Side-chain changes in a nanobody modelled against a LysR-type helix-turn-helix domain

The starting design was a 120-residue nanobody (VHH) lying against a mostly helical surface of its target, an HTH lysR-type domain-containing protein from Sneathiella, possibly a single domain of it. Structures and outcomes alike were computed, with nothing measured in the laboratory. Residues are numbered sequentially along each chain, without an antibody numbering scheme.

Target sequence: MANFRLAQLNTFAKVIELETFSATAEYFGVTQPAITIQISELEKALGVRVVERSSRRTKPTEAGKELLKHVVKIDAAISKMLAGMEKHRGDVGK

Starting nanobody: DVQLVESGGGLVQAGGSLGLSCAASGTVPSLQDMGWYRQAPGKQREMVATSALFQAPNYADSAKGRFTISRDNAKNTVYLQMNSLKPEDTAVYYCNYHKKGGSRSSADYWGQGTQVTVSS

Co-folded model of the target and the binder:
Amino acid sequence: MANFRLAQLNTFAKVIELETFSATAEYFGVTQPAITIQISELEKALGVRVVERSSRRTKPTEAGKELLKHVVKIDAAISKMLAGMEKHRGDVGK
Amino acid sequence: DVQLVESGGGLVQAGGSLGLSCAASGTVPSLQDMGWYRQAPGKQREMVATSALFQAPNYADSAKGRFTISRDNAKNTVYLQMNSLKPEDTAVYYCNYHKKGGSRSSADYWGQGTQVTVSS
Repeated sequence: MANFRLAQLNTFAKVIELETFSATAEYFGVTQPAITIQISELEKALGVRVVERSSRRTKPTEAGKELLKHVVKIDAAISKMLAGMEKHRGDVGK
Repeated sequence: DVQLVESGGGLVQAGGSLGLSCAASGTVPSLQDMGWYRQAPGKQREMVATSALFQAPNYADSAKGRFTISRDNAKNTVYLQMNSLKPEDTAVYYCNYHKKGGSRSSADYWGQGTQVTVSS
């Protein structure tokens, strides 16, 4: 049962980009355990591990590499959605 | 490490358009924290446009409605489309990748810059 949050995908992408949980925590302004919990909750929701645990620098698992490809596609869809909403912005801002 | 190479700068008449590209080399998992900055002669470098994962891009007030940042992950490239150019847009434009993890400038990667000159 996949019950995950968009914020957890963002955290996962940053963990891989910044290569440590501590750098990711600094990026988001939270504690390192909070990052660890977010990744663990994401992995539980997906039923797979996406971050390698035995590495000095964090690396994606094979499933994690696939997940990153989907994160890129989701970001593109959100960007398109936000661009599409721009033409309606005057409807609520006065 | 990460290297950034800007291209697409040049001379253009006011009211014209210009597209800038920034090719990133090295391993960059995503292009979400990349942005464009510019520096006119005698002025401080200023933000023009930045992006973040799952969020609308941020634009300087001077760029809103005229400039658009975009990404092509397959080419590892970030773009800045500049329309309705004004002489005030004349500057060296820099691509930036911000890797947070220290002082405000210690984790930043910058390209060499590309000159944009807008004539009246």

In the nanobody's CDR2, Phe54 lay against target Leu6, Leu9, Asn10, Val71, Ile74, Asp75 and Ile78, with Leu53 beside it. From CDR1, Asp33 formed a salt bridge with target Lys14 and a hydrogen bond with target Tyr27. In CDR3, Tyr97 met target Glu17, and Lys100 met target Glu26 and Tyr27. Framework Arg71 paired with target Asp75, and framework Asn73 touched target Val72. Each step below applied several swaps to the nanobody and was compared with the baseline, the best design up to that point.

Step 1 was Gln32Lys + Ala56Ser + Ser106Asp. Gln32 had grazed target Ala13 and Glu17, Ala56 had grazed target Leu82, and Ser106 had no stable contact. Predicted affinity was essentially unchanged, so the baseline stayed. Lys32 sat near the like charge of target Lys14, perhaps offsetting a new backbone hydrogen bond between binder Ser103 and target Glu26.

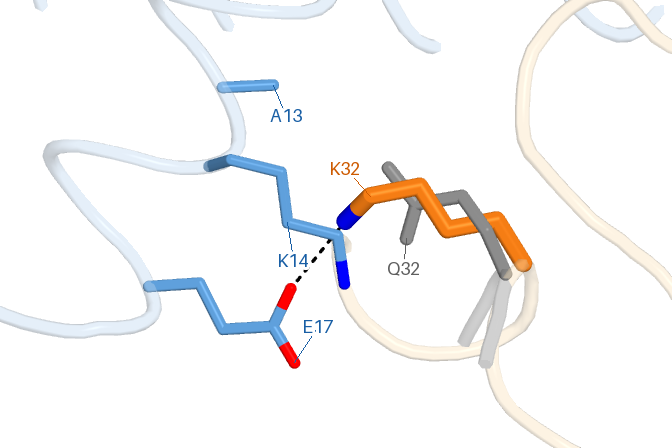
Gln32Lys with target Ala13, Lys14 and Glu17; close-ups show the old side chain in gray, the new in orange and target residues in blue. Dashes in these pictures mark polar contacts in a single prediction; some don't hold up in repeat predictions, and the text doesn't count them.

Step 2 combined Ala52Ser + Lys100His + Gly102Asp. Ala52 had brushed target Asp75, Lys100 had rested on target Glu26 and Tyr27, and Gly102 had skimmed Glu26. The variant had lower predicted affinity and was dropped. No reliable pose emerged, but removing a positive charge and adding a negative one near a target glutamate may have been unfavorable.

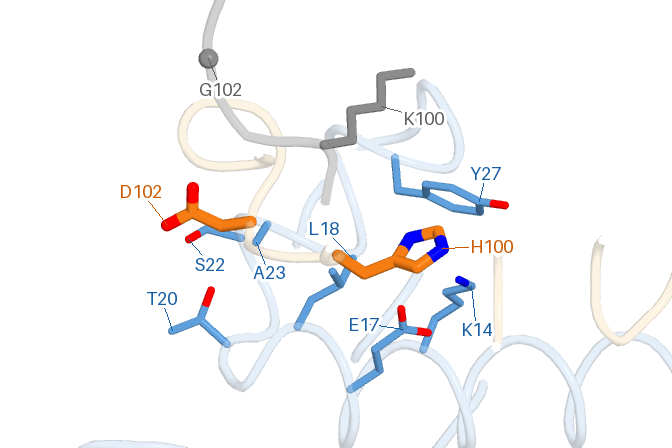
Lys100His and Gly102Asp overlaid on the earlier pose, with target residues including Ala23 and Tyr27.

Step 3 made Ser30Ala + Gln32Lys + Ala56Ser, at positions that lightly touched the target: Ser30 at Glu17, Gln32 at Ala13 and Glu17, and Ala56 at Leu82. Predicted affinity was higher, and this became the baseline. Ala30 had no lasting contact, Lys32 grazed target Lys14 and Glu17, and Ser56 still brushed Leu82. These faint contacts do not explain the gain. The difference from step 1 lay in adding Ser30Ala and omitting Ser106Asp.

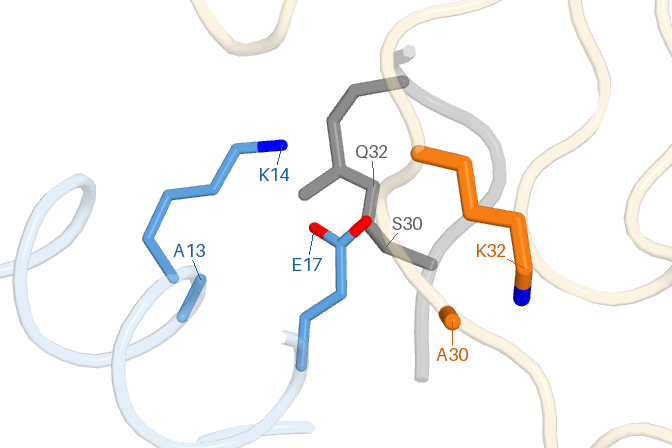
Gln32Lys and Ser30Ala with target Ala13, Lys14 and Glu17.

Step 4, Leu31Lys + Asp33Phe, altered CDR1, where Leu31 lay on target Val71 and Val72 and Asp33 engaged target Lys14 and Tyr27. Predicted affinity fell far below the baseline, and the complex could not be modelled with confidence. Placing a charge against two valines and removing a salt bridge were both plausible causes.

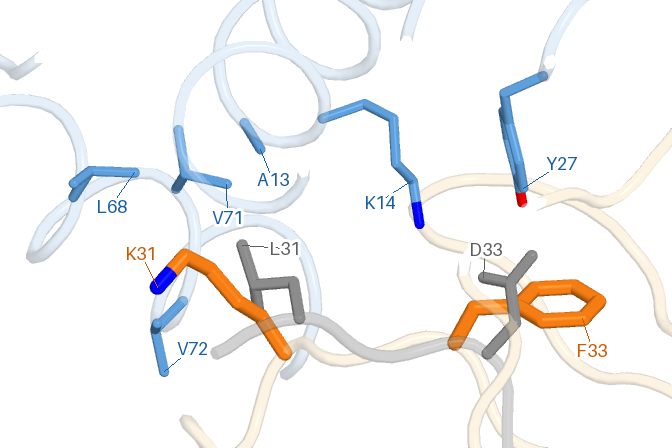
Leu31Lys and Asp33Phe with target residues including Lys14, Tyr27, Val71 and Val72.

In step 5, Leu31Ile + Asp108Asn changed the same leucine on target Val71 and Val72, along with a CDR3 aspartate that had no regular contact. The pair gave higher predicted affinity and was carried forward. Ile31 kept both valines and added target Ala13, while binder Arg71 gained a hydrogen bond to target Ser79. Isoleucine's branching may have fitted this nonpolar patch better, although Asn108, still without a contact, could have contributed by removing a negative charge.

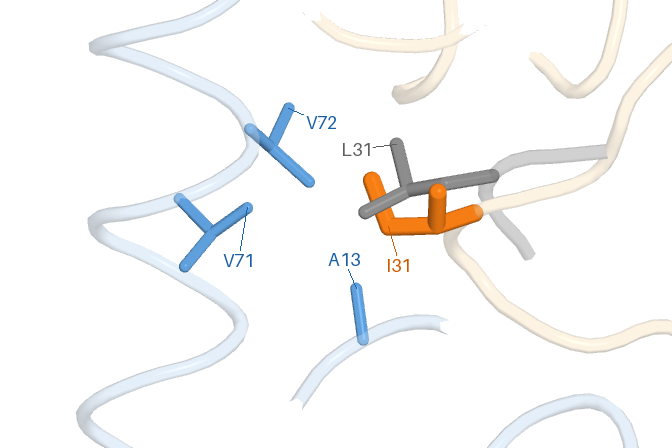
Leu31Ile with target Ala13, Val71 and Val72.

Step 6 introduced Asp33Trp + Gly102Arg. Asp33 bonded to target Lys14 and Tyr27 while lying near the like charge of Glu17, and Gly102 now made a backbone hydrogen bond with target Glu26. The result was much lower predicted affinity. Trp33 lay against Lys14 and Glu17, and Arg102 against target Ala23. Added bulk apparently did not repay the loss of the salt bridge and both hydrogen bonds.

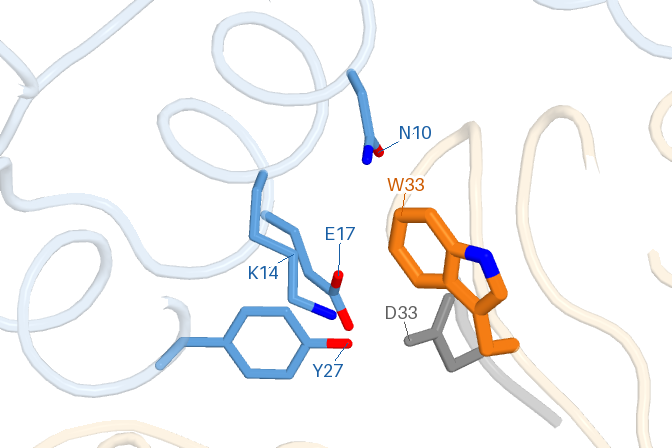
Asp33Trp with target Asn10, Lys14, Glu17 and Tyr27.

Step 7 was Asp33Val + Tyr97Lys + Lys99Ile. Besides Asp33's bonds to target Lys14 and Tyr27, it involved Tyr97's hydrogen bond and packing with target Glu17, and Lys99's contact with target Leu18 and salt bridge with Glu19. Predicted affinity was far lower, with no dependable pose. Valine and isoleucine cannot form salt bridges, and a lysine near Glu17 presumably did not compensate.

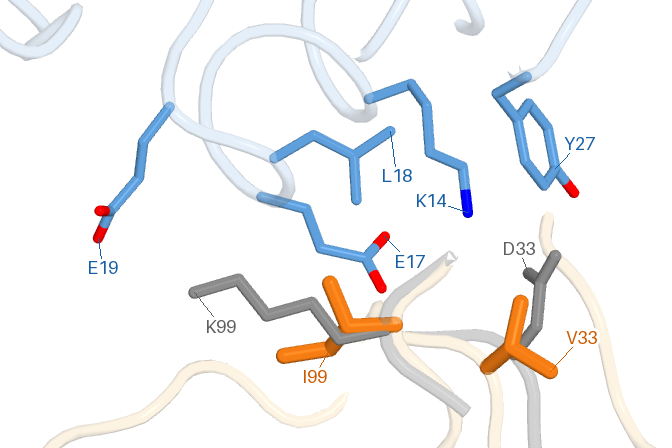
Asp33Val and Lys99Ile with target Lys14, Glu17, Leu18, Glu19 and Tyr27.

Step 8 applied Ile31Phe + Leu53His + Gln55Glu. On the target, Ile31 had covered Ala13, Val71 and Val72, Leu53 had contacted Asn10, Val71 and Asp75, and Gln55 had grazed Asn10 and Leu82. This set also had much lower predicted affinity, and its placement was uncertain. Two rigid rings may have fitted poorly around Val71, where aliphatic side chains had been.

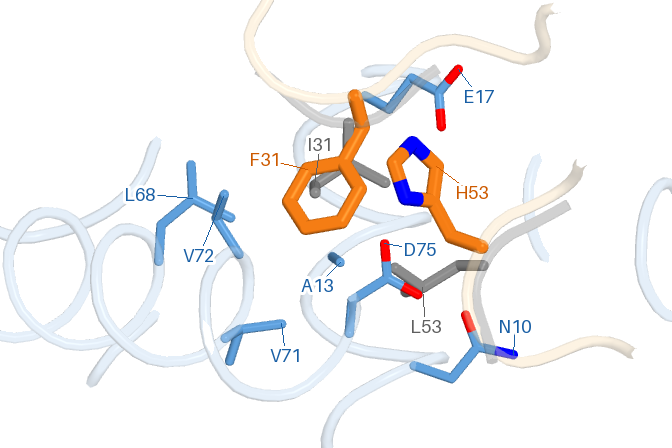
Ile31Phe and Leu53His with target residues including Asn10, Ala13, Val71 and Asp75.

Step 9, Asp33Phe + Leu53Ile + Phe54Tyr, changed the partner of target Lys14 and Tyr27, the leucine on target Asn10, Val71 and Asp75, and the phenylalanine in the adjoining hydrophobic patch. A large drop in predicted affinity followed, without a trustworthy pose. Tyrosine's hydroxyl might be hard to bury there, but Asp33Phe had also appeared in step 4, so the conservative CDR2 swaps were not necessarily responsible.

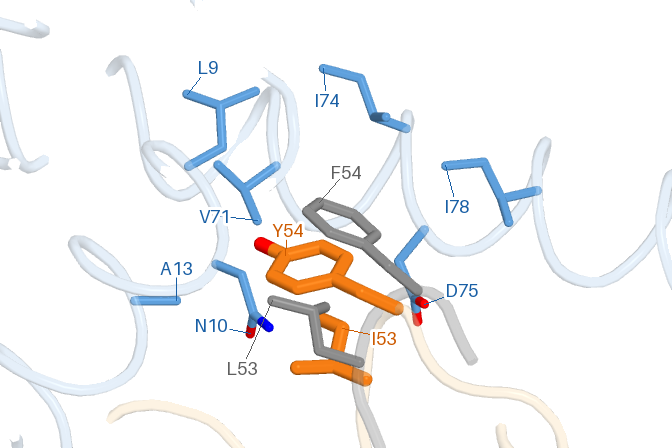
Phe54Tyr and Leu53Ile overlaid on the earlier pose, with target residues including Leu9, Val71, Ile74 and Ile78.

Step 10 confined itself to CDR2 with Leu53Pro + Phe54Trp. Both old residues touched target Asn10, Val71 and Asp75, and Phe54 also reached Leu6, Leu9, Ile74 and Ile78. Predicted affinity came out far lower. Trp54 gained a hydrogen bond to Asn10 but lost Leu6 and Leu9, and Pro53 only skimmed Asp75. Elsewhere, binder Ile31 moved from target Ala13 to Asp75, and Tyr97 stopped packing on target Glu17. The lost nonpolar contact probably outweighed the polar gains.

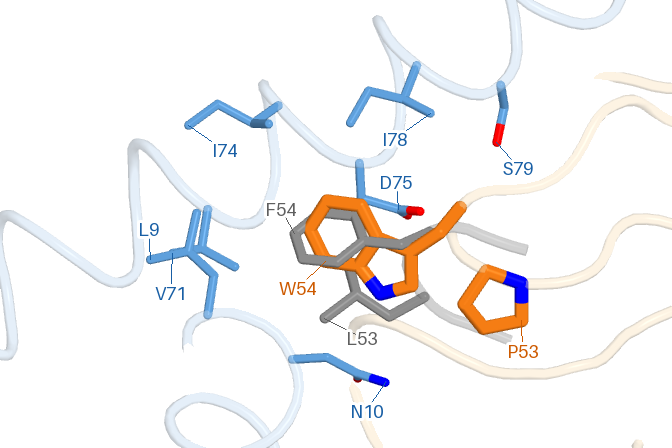
Phe54Trp and Leu53Pro with target residues including Leu9, Asn10, Val71 and Asp75.

In step 11, Phe54Lys + Ser56Met replaced the ring in the hydrophobic patch and a serine just touching target Leu82. Predicted affinity was again much lower. No pose was convincing, but burying a lysine's charge among the target's leucines and isoleucines would be expected to be costly.

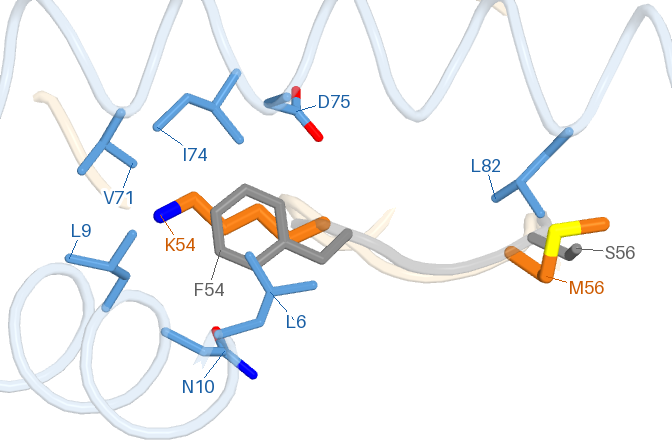
Phe54Lys and Ser56Met overlaid on the earlier pose, with target residues including Leu6, Leu9, Ile74 and Leu82.

Step 12 joined Ala52Ile + Leu53Tyr + Tyr97Asn. Ala52 now brushed target Tyr27, Leu53 lay on target Asn10, Val71 and Asp75, and Tyr97 bonded to target Glu17. The baseline was kept, as predicted affinity was far lower and the pose unresolved. Two larger side chains may have crowded CDR2, while asparagine offered less reach toward Glu17.

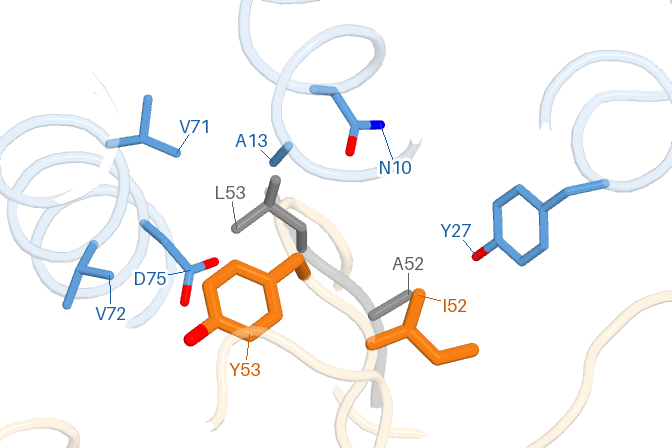
Leu53Tyr and Ala52Ile with target residues including Asn10, Tyr27, Val71 and Asp75.

Step 13, Ile31Val + Tyr97Asn, shortened the residue on target Ala13, Val71 and Val72 and the one on target Glu17. It yielded lower predicted affinity. Val31 retained only Val72, and Asn97 hardly reached Glu17. Binder Lys32 settled against Glu17, but binder Arg71 lost its bond to target Ser79. Both new side chains seemed too short to preserve the earlier contacts.

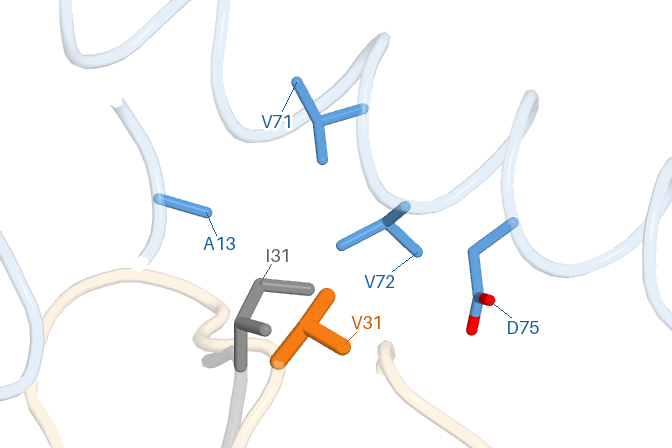
Ile31Val with target Ala13, Val71, Val72 and Asp75.

Step 14 was Ala52Trp + Leu53Lys, replacing the alanine at the edge of target Tyr27 and the leucine on target Asn10, Val71 and Asp75. Predicted affinity fell steeply, and no clear pose remained. Although lysine could in principle pair with Asp75, it may have served Val71 poorly, and tryptophan may have lacked room.

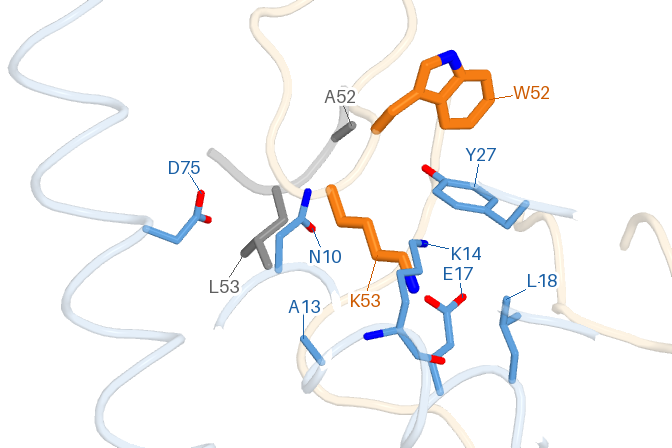
Leu53Lys and Ala52Trp overlaid on the earlier pose, with target residues including Asn10, Tyr27 and Asp75.

Step 15 brought together Ala52Val + Phe54Leu + Ser103Gly. Ala52 and Ser103 had grazed target Tyr27 and Glu26, respectively, while Phe54 filled the hydrophobic patch. The combination had far lower predicted affinity. Leu54 kept the backbone hydrogen bond to target Asp75 and all of phenylalanine's neighbors except Val71. Val52 brushed Asp75, and Gly103 had no stable contact. Leucine may have underfilled the site, but these modest changes do not fully explain so large a loss.

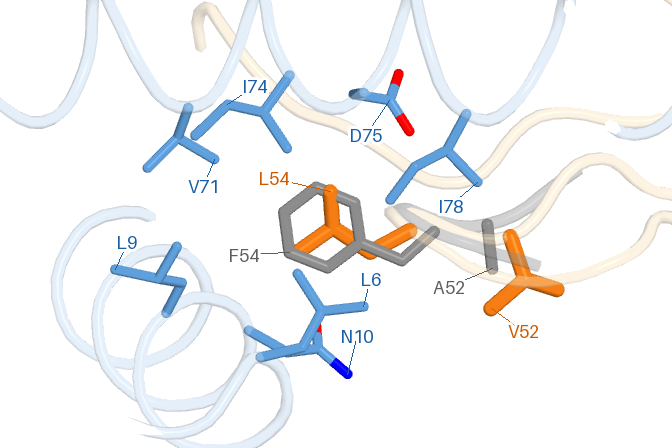
Phe54Leu and Ala52Val with target residues including Leu6, Leu9, Val71 and Ile78.

Step 16 made Pro29Ser + Lys32Asp in CDR1, where Pro29 rested on target Glu17 and Lys32 lightly touched it. Predicted affinity was much lower, with no secure placement. Asp32 could have been repelled by Glu17, and serine could have loosened the loop.

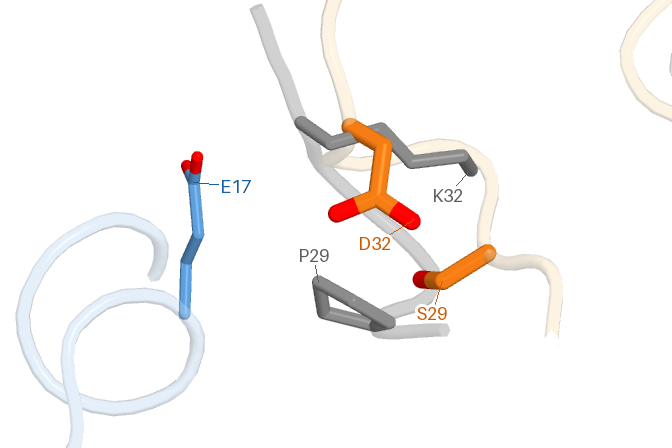
Pro29Ser and Lys32Asp with target Glu17.

Step 17 paired Phe54Leu + Lys99Glu, changing the ring in the hydrophobic patch and the lysine that met target Leu18 and Glu19. The baseline held, since predicted affinity was far lower and the pose unreliable. The charge reversal could have turned attraction to Glu19 into repulsion, though Phe54Leu had also accompanied the loss in step 15.

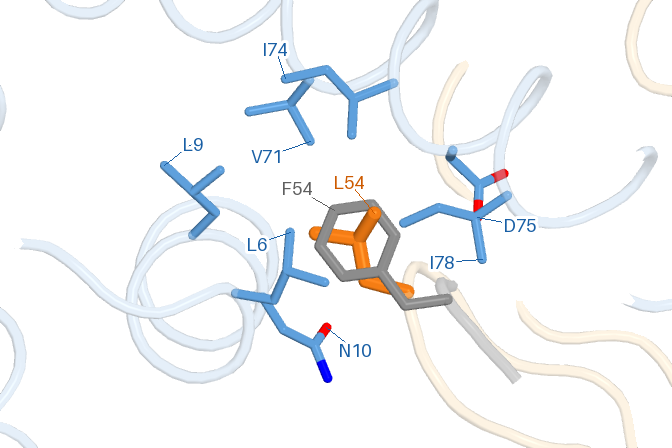
Phe54Leu with target residues including Leu6, Leu9, Val71 and Ile78.

Step 18 was Pro29Ile + Ala107Glu. Pro29 had lain on target Glu17, and Ala107 in CDR3 had no regular contact. Predicted affinity was higher, and both swaps were kept. Neither new residue touched the target consistently, but CDR1 rearranged. Binder Ala30 reached target Val72, Ile31 left Val71 and Val72 and gained a backbone hydrogen bond with target Lys14, and Asp33 packed against target Tyr27. Binder Arg71 lost its salt bridge with target Asp75. Replacing proline may have let the loop reseat, although step 16 suggests that removing it was no guarantee, and Glu107 may have contributed.

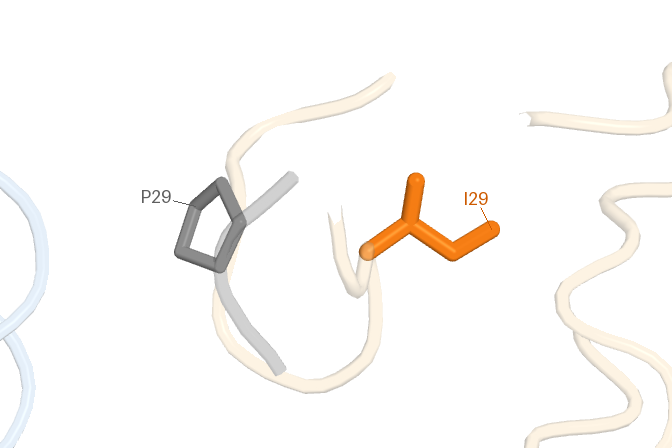
Pro29Ile with the old binder laid onto the new pose; no target residue is near enough to be drawn.

This design was the best overall, with a confidently modelled interface and far higher predicted affinity than the start. It carried Pro29Ile + Ser30Ala + Leu31Ile + Gln32Lys + Ala56Ser + Ala107Glu + Asp108Asn.

Final nanobody: DVQLVESGGGLVQAGGSLGLSCAASGTVIAIKDMGWYRQAPGKQREMVATSALFQSPNYADSAKGRFTISRDNAKNTVYLQMNSLKPEDTAVYYCNYHKKGGSRSSENYWGQGTQVTVSS

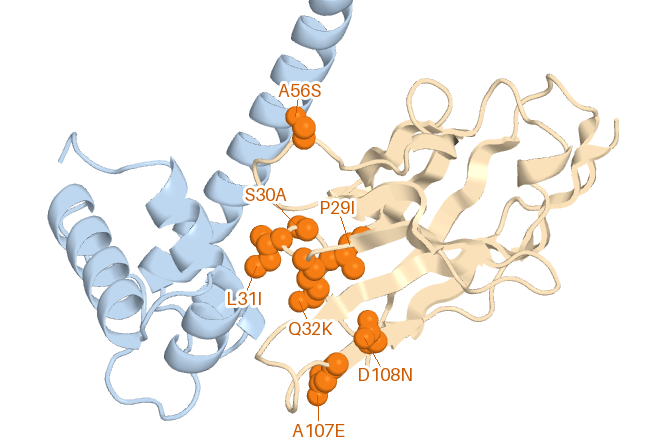
The final complex, with the target in pale blue, the binder in pale orange and side chains differing from the start as orange spheres.

Because no swap was tested alone, the preferences of individual positions are inferred. The predictions favor Phe54 in the target patch formed by Leu6, Leu9, Val71, Ile74 and Ile78, supported by Leu53 and a small Ala52. They favor Asp33 to pair with target Lys14 and Tyr27, and Tyr97 to reach target Glu17. Every variant altering one of these five binder positions had lower predicted affinity. Lys99, Lys100 and Gly102 in CDR3 appeared to suit the target stretch from Leu18 to Tyr27.

The most promising room for change lay at binder positions 29 to 32, ending with Ala30 on target Val72, a medium-sized aliphatic Ile31 on target Ala13 and Glu17, and Lys32 also on Glu17. The predictions argue against charged or resized side chains in the hydrophobic patch, added bulk at position 52, nonpolar replacements for Asp33, and new acidic residues facing target Glu17, Glu19 or Glu26.